Side-chain chemistry of a minibinder against an actinomycete serine/threonine-protein kinase

The surface covered by the binder lay along a helix of a serine/threonine-protein kinase from Actinomycetes and spread onto the loops at either end, a neighbouring helix and a short piece of strand. Much of it was leucine, valine and alanine, mixed with some polar and charged residues. The binder was a helical minibinder of 74 residues that faced this surface with its first and third helices.

Target sequence, which may be a single domain of the kinase: MAQGAQQGRSIDGRYRLVRSLGSGGMGRVWEAHDERLDTRVAVKELWLPPALSAAEREERLRRAEREAMNAVRLRDHPNIVTVHDVVIEAAAPWIVMELVTGGTLQERLRRGPLSVEAATRVATGLLKALEAAHARGVVHRDVKPANVMVTQDRRILLTDFGIA

Starting binder sequence: MAKFIKELIKALGLVPEYKNPDELEKLLKKFEKKMAYLSKGDDPEAKFYVEVLKFLIKLLKNILEANKRKKKKD

The predicted pose of the binder on its target:
């Protein structure tokens, strides 16, 4: 078992992985081509390291399924990345979501400080996302710049809702 | 929780109207003071508020640092 999915692989017979967009503790985010709709999407791979015990594997799978369920609950909010689909591949969920142009707030902050207007937009967008998540029973425990996306058209999007 | 978040949104909504960096420093101190108070408890709601305040404090400090550099160059 390799260290996760590879470029060119097709997920659910529909989403062809094009390139990696980044990786985190529970998996990797890919740019993918939706072969059915002929559009680009992002897919989040929730892979399992090969050295896990059966108990550890089960726990990680439960967390992945919870993240997928939370992502579906929160779609269609202007400050939360929109989920298009959740598919099961090799007994693990993959989250299909809008492809976001731009980068994380963490990456943006490395290039220098934000203007007052930009920082206010980021903070307000984050708070509105958290308010919406809380109203729907989703608790986000890891509020950090790496989980906030700033798009080229100045949208502020919160990601990574998998933690209870 | 909803009330706490709404209060933060209101406070942040005033930041673009600030004409004086002292106002931003006052807001930063207010957030730091509230975070210190909430950090004394172990209740999960308070821990969430602390995490939110940490993020906001980081952003406000980032703005204040930029303003100090502009001021010295001018």
């Amino acid at each position: 078992m390799a260290q996760g999915a590879q470029q060119g692989r097709s997920i659910d017979g529909r989403y062809r992985l094009v390139r990696s967009l980044g990786s985190g503790g529970m998996g990797r985010v890919w740019e993918a081509h939706d072969e059915r709709l002929d559009t680009r999407v992002a897919v989040k791979e929730l892979w399992l390291p090969p050295a896990l015990s059966a108990a550890e594997r089960e726990e990680r799978l439960r967390r992945a399924e919870r993240e997928a369920m939370n992502a579906v609950r929160l779609r269609d909010h202007p400050n939360i990345v929109t989920v298009h689909d959740v598919v099961i591949e090799a007994a693990a969920p993959w989250i299909v979501m809008e492809l976001v142009t731009g980068g994380t707030l963490q990456e943006r902050l490395r290039r220098g400080p934000l203007s007052v207007e930009a920082a206010t937009r980021v903070a307000t967008g984050l708070l509105k996302a958290l308010e919406a998540a809380h109203a729907r029973g989703v608790v986000h425990r890891d509020v950090k710049p790496a989980n906030v996306m700033v798009t080229q058209d100045r949208r502020i999007l919160l990601t990574d809702f998998g933690i209870a | 929780m909803a009330k706490f978040i709404k209060e933060l949104i209101k406070a942040l909504g005033l930041v673009p109207e600030y004409k004086n960096p002292d106002e931003l420093e006052k807001l930063l101190k207010k957030f730091e003071k509230k975070m210190a108070y909430l950090s004394k408890g172990d209740d999960p709601e308070a821990k969430f508020y602390v995490e939110v305040l940490k993020f906001l404090i980081k952003l406000l400090k980032n703005i204040l640092e930029a303003n100090k550099r502009k001021k010295k160059k001018d």

All structures and binding outcomes described here were computed predictions, and none was measured in an experiment. A script chose each mutation and applied it to the template, meaning the best design so far. The starting binder was the first template.

Variant 1. The story with V52W was that it was predicted to bind the target worse than the template. Binder Val52, in the third helix, had only grazed target Leu127 and Leu130. Tryptophan reached much further, packing against target Leu126, Leu130, His140, Val143 and Leu158 and forming a hydrogen bond to the backbone of His140. Binder Phe48, Tyr49 and Leu56 also gained contacts, but binder Phe55 lost its hold on target Leu105 and Val122. The bulky indole may have made room for itself at the expense of a well-seated neighbour, a reminder that added contacts need not add up to a better interface. Val52 was kept.

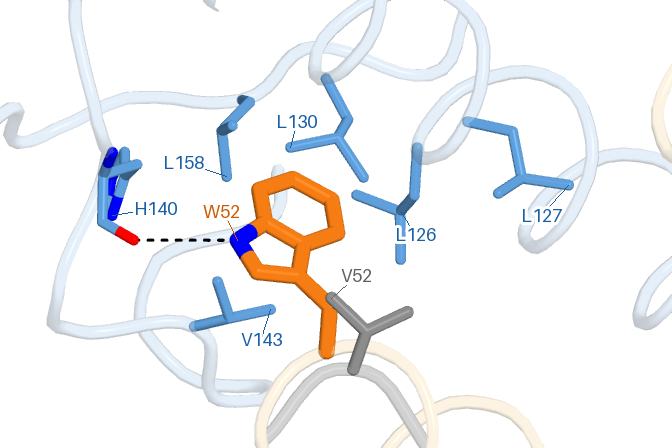
V52W beside target Leu126, Leu127, Leu130, His140, Val143 and Leu158, with the old side chain in gray, the new one in orange and target residues in blue, as in every close-up. Throughout, dashed lines are the polar contacts of just the one model drawn; the discussion ignores those that don't recur across predictions.

Variant 2. Of the two, the template and the I9V variant, the better predicted binder was the template, by a wide margin. Binder Ile9, in the first helix, had rested against target Leu127. With valine there, the binder could not be placed on the target with confidence. Valine keeps the branching of isoleucine but is one carbon smaller, so it may have lacked the reach to span the gap to the target helix. The mutation was discarded.

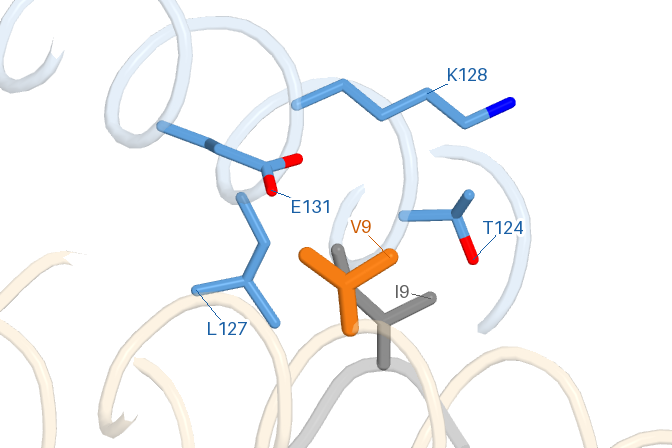
I9V with target Thr124, Leu127, Lys128 and Glu131.

Variant 3. The call for K6Q was that predicted binding stayed about flat. Binder Lys6, in the first helix, had lain against target Glu131, and glutamine formed a hydrogen bond to the same residue. Giving up a positive charge near a carboxylate in return for a neutral hydrogen bond appeared to be a roughly even trade. The template retained Lys6.

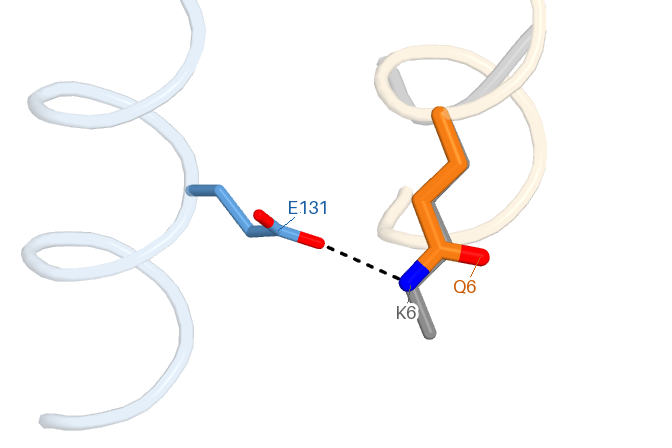
K6Q next to target Glu131.

Variant 4. For the F55M variant, predicted binding to the target deteriorated sharply. Binder Phe55, in the third helix, had occupied a pocket formed by target Leu105, Val122 and Leu126 from the helices, Val143, Lys144 and Pro145 from a loop, and Val148 from a strand. The variant had no reliable bound arrangement. Methionine is hydrophobic too, but it is slim and flexible, and it probably could not fill this space as a broad, rigid ring did. Phe55 stayed.

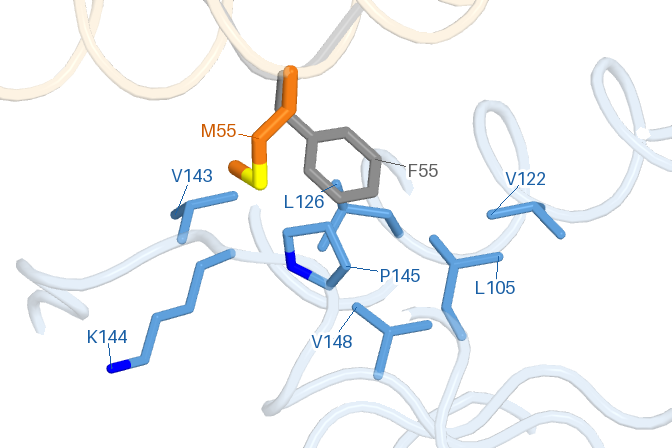
F55M, with the variant laid onto the template's pose, among target Leu105, Val122, Leu126, Val143, Lys144, Pro145 and Val148.

Variant 5. I5L was tried, and modelled binding to the target held about steady. Binder Ile5, in the first helix, had touched target Leu127, Leu130 and Glu131. Leucine kept Leu130 and Glu131 but let go of Leu127, while binder Leu59 picked up target Val122. Position 5 seemed to tolerate different branching in a side chain of the same size and hydrophobic character. With no clear gain, the template was unchanged.

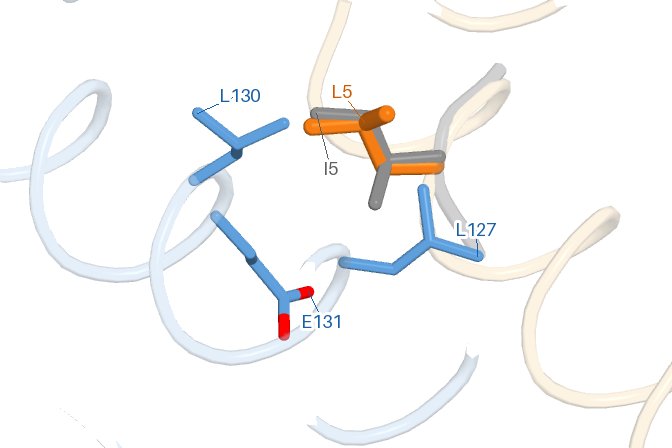
I5L with target Leu127, Leu130 and Glu131.

Variant 6. F55Y yielded a binder that was predicted to grip the target far less firmly than the template did. Tyrosine added only a hydroxyl to the ring of binder Phe55, which had been seated among target Leu105, Val122, Leu126 and their neighbours, yet no dependable complex emerged. The hydroxyl may have been too long for the pocket, or buried without a hydrogen-bond partner. Taken with F55M, this suggested a site that selected for both the shape and the nonpolar character of phenylalanine, which was again retained.

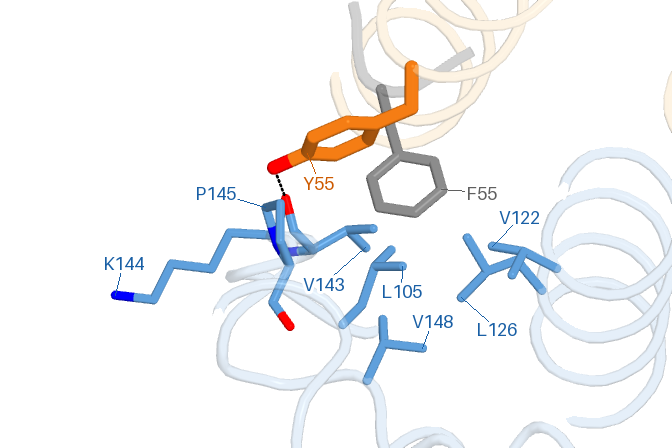
F55Y among target Leu105, Val122, Leu126, Val143, Lys144, Pro145 and Val148.

Variant 7. The upshot for V15A was that it was expected to bind the target worse. Binder Val15, in the first helix, had made only glancing contact with target Val116 and Thr120, and the alanine variant's position on the target was uncertain. Such light contacts did not readily explain the loss. Valine may have helped to shield the edge of the interface or to support the binder's own fold, and it remained in the template.

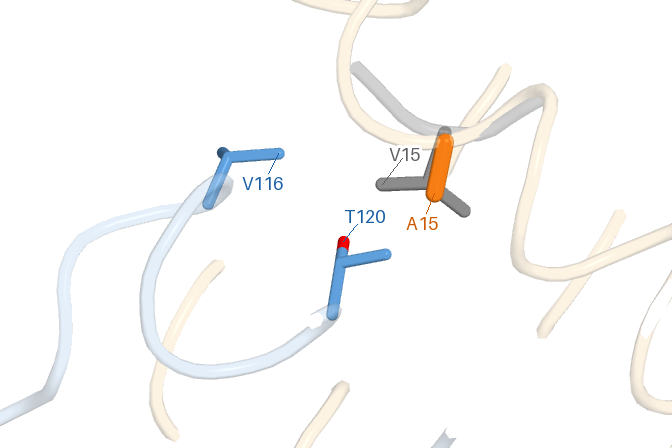
V15A near target Val116 and Thr120.

Variant 8. Between the template and the I63Y variant, the better computed binder was the template. Binder Ile63, in the third helix, had covered target Val116 and Ala119 at the start of the target helix. The tyrosine variant gave no trustworthy placement from which to read new contacts. A long aromatic ring was plausibly a poor match for a spot where a compact aliphatic side chain had fitted, and the mutation was not carried forward.

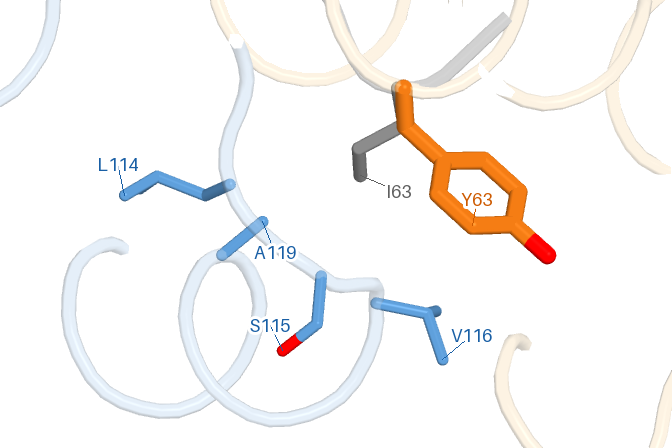
I63Y with target Leu114, Ser115, Val116 and Ala119.

Variant 9. The call for L56D was that predicted binding went far down. Binder Leu56, next to Phe55 in the third helix, had packed against target Ala123, whereas the aspartate variant found no well-defined way to sit on the target. A carboxylate is costly to remove from water, and the methyl group of alanine offers nothing in compensation. Placing a charge in the middle of the hydrophobic face was the likely problem. Leu56 was kept.

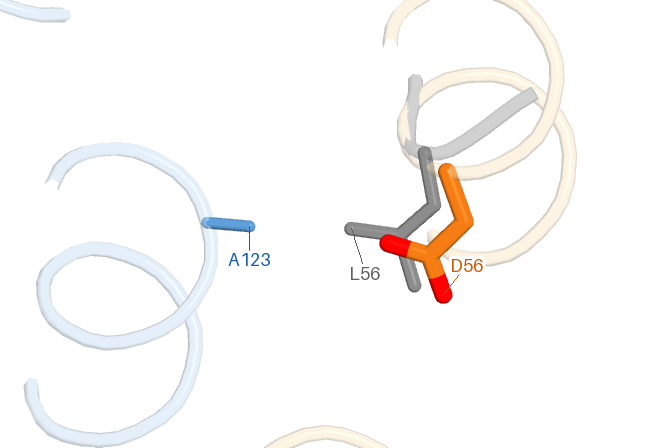
L56D, with the variant laid onto the template's pose, beside target Ala123.

Variant 10. For the I9K variant, predicted binding to the target improved. Lysine preserved the contact that binder Ile9 had made with target Leu127 and added a salt bridge to target Glu131. Elsewhere, binder Lys6 came away from Glu131 and binder Leu59 gained target Val122. The contrast with I9V suggested that reach mattered at this position: the long hydrocarbon stem of lysine could still cover the leucine while its charged tip met the glutamate. This variant became the template.

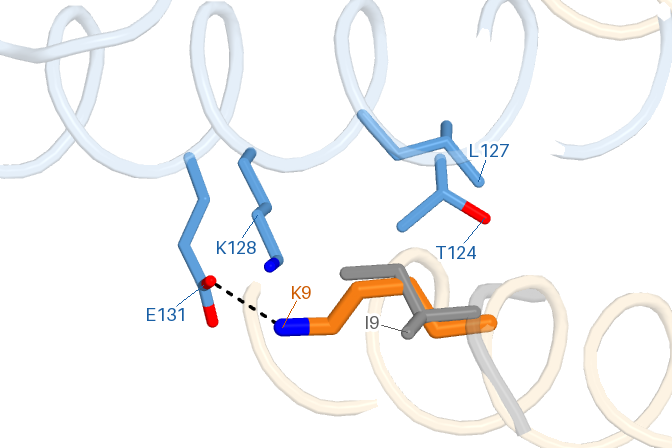
I9K with target Thr124, Leu127, Lys128 and Glu131.

Variant 11. I63Q was tried on the new template, and modelled binding dropped steeply. Binder Ile63 had offered a nonpolar surface to target Val116 and Ala119, and with glutamine the bound position could no longer be assigned reliably. Neither of those target side chains can hydrogen-bond to an amide. Since tyrosine had also lost ground, though less severely, the position appeared to prefer something both compact and hydrophobic. Ile63 stayed.

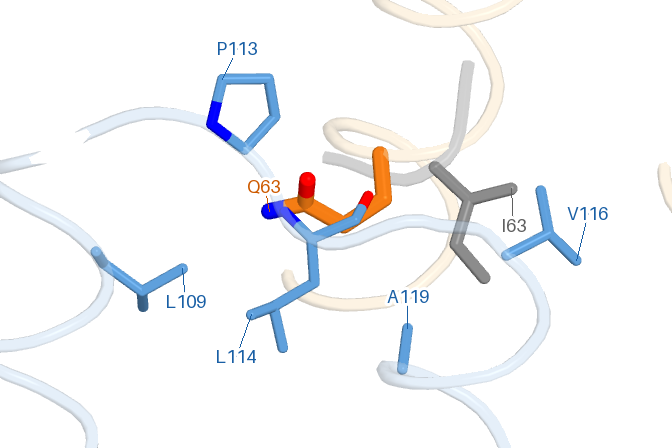
I63Q with target Leu109, Pro113, Leu114, Val116 and Ala119.

Variant 12. P16L gave a binder expected to hold the target less firmly than the template did. Binder Pro16, in the first helix, had touched target Thr120, and leucine did the same. Binder Lys19 gained a contact with target Val116 and a salt bridge to target Glu117, but binder Leu12 and Leu56 both lost target Ala123. Proline restricts the backbone, so replacing it may have shifted the helix, exchanging central hydrophobic packing for less useful contacts at the rim. The mutation was dropped.

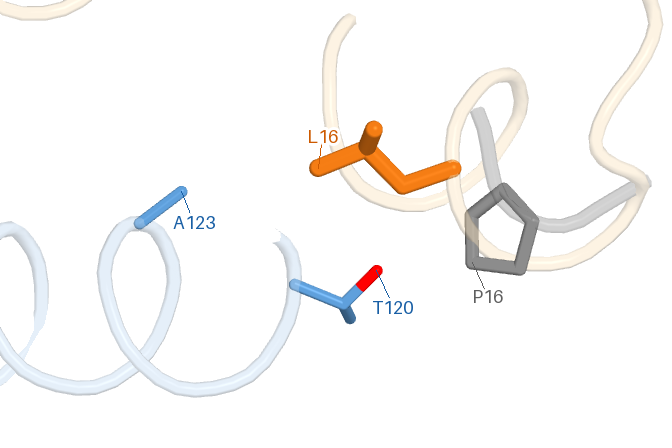
P16L, with the template binder laid onto the variant's pose, near target Thr120 and Ala123.

Variant 13. The story with L59Y was that it was predicted to bind the target much worse. Binder Leu59, one turn along the third helix from Phe55, had nestled against target Val122 and Ala123. No convincing bound structure was obtained with tyrosine. The small target alanine probably let the helices approach closely here, leaving little room for a larger ring with a polar tip. The template kept Leu59.

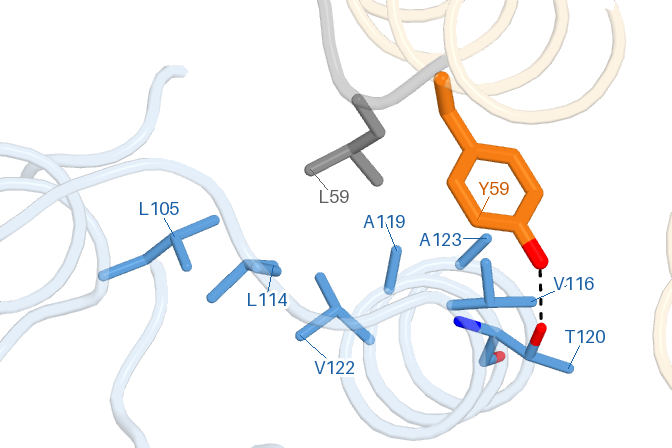
L59Y among target Leu105, Leu114, Val116, Ala119, Thr120, Val122 and Ala123.

Variant 14. Of the template and the E51Q variant, the better predicted binder was the variant. Binder Glu51, in the third helix, had merely brushed the target loop at Arg141, Asp142 and Val143. Glutamine formed hydrogen bonds to the backbone of each. The two side chains are nearly the same size, but an amide can both donate and accept hydrogen bonds, whereas a carboxylate can only accept them. That versatility probably suited the exposed backbone, and removing a negative charge near target Asp142 may also have helped. E51Q joined I9K in the template.

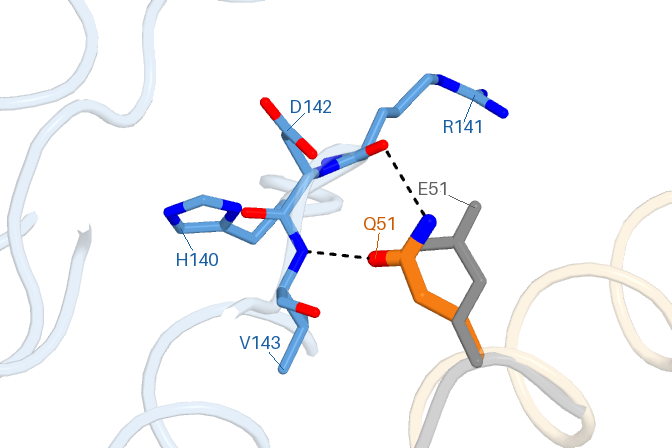
E51Q beside target His140, Arg141, Asp142 and Val143.

Variant 15. The call for N62S was that computed binding went up. Binder Asn62, in the third helix, had leaned on target Leu109 and Pro113 and hydrogen-bonded to the backbone of target Leu114. Serine kept the hydrogen bond and gave up the packing, while binder Glu65 and Arg69 came into contact with Pro113. The shorter side chain may have allowed this end of the helix to settle closer to the target loop. N62S was carried forward.

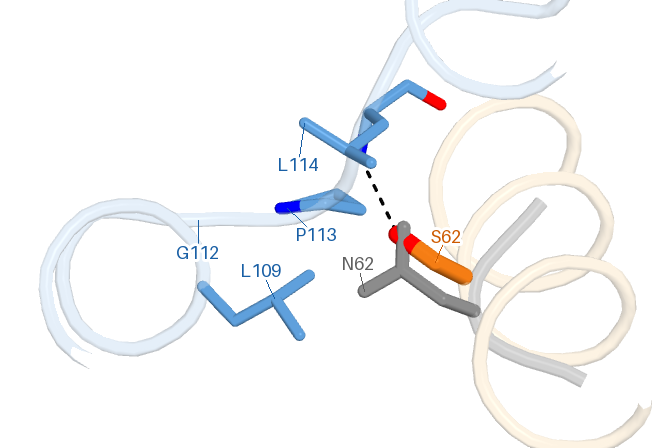
N62S with target Leu109, Gly112, Pro113 and Leu114.

Variant 16. For the E32Q variant, predicted binding to the target remained essentially unchanged. Binder residue 32 sat in the second helix and made no lasting contact with the target as either glutamate or glutamine. The same exchange had helped at position 51, presumably because the amide had target backbone within reach there. The template kept Glu32.

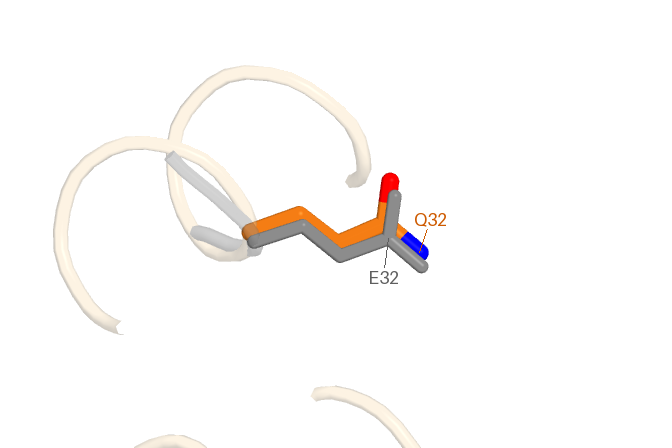
E32Q on the binder, with no target residue close enough to be drawn.

The best design overall was variant 15, which carried I9K, E51Q and N62S. It was predicted to bind far better than the starting binder, and its interface was modelled with confidence.

Final binder sequence: MAKFIKELKKALGLVPEYKNPDELEKLLKKFEKKMAYLSKGDDPEAKFYVQVLKFLIKLLKSILEANKRKKKKD

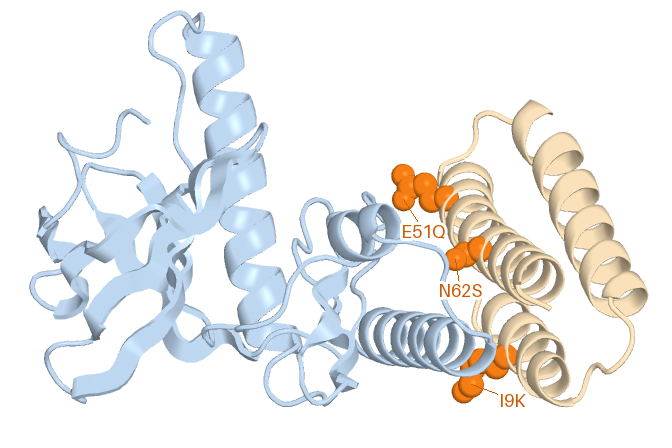
The whole final complex, with the target in pale blue, the binder in pale orange and the side chains changed by I9K, E51Q and N62S as orange spheres.

Against this target, the predictions favored a closely fitted hydrophobic stripe on the binder's third helix. It consisted of phenylalanine at 55 in the pocket around target Val122 and Leu126, leucines at 56 and 59 over target Ala123, and isoleucine at 63 against target Val116 and Ala119. On the first helix, either isoleucine or leucine served at 5, while valine at 15 and proline at 16 fared better than their replacements.

Around that core, the predictions favored polar side chains matched to a particular partner: a long, positive lysine at 9 spanning target Leu127 and Glu131, a neutral amide at 51 for the backbone of target Arg141 and Val143, and a small serine at 62 for the backbone of target Leu114. They disfavored charged or polar groups within the hydrophobic stripe, a flexible substitute for the ring at 55, large aromatics at 52, 59 and 63, and smaller side chains at 9 and 15.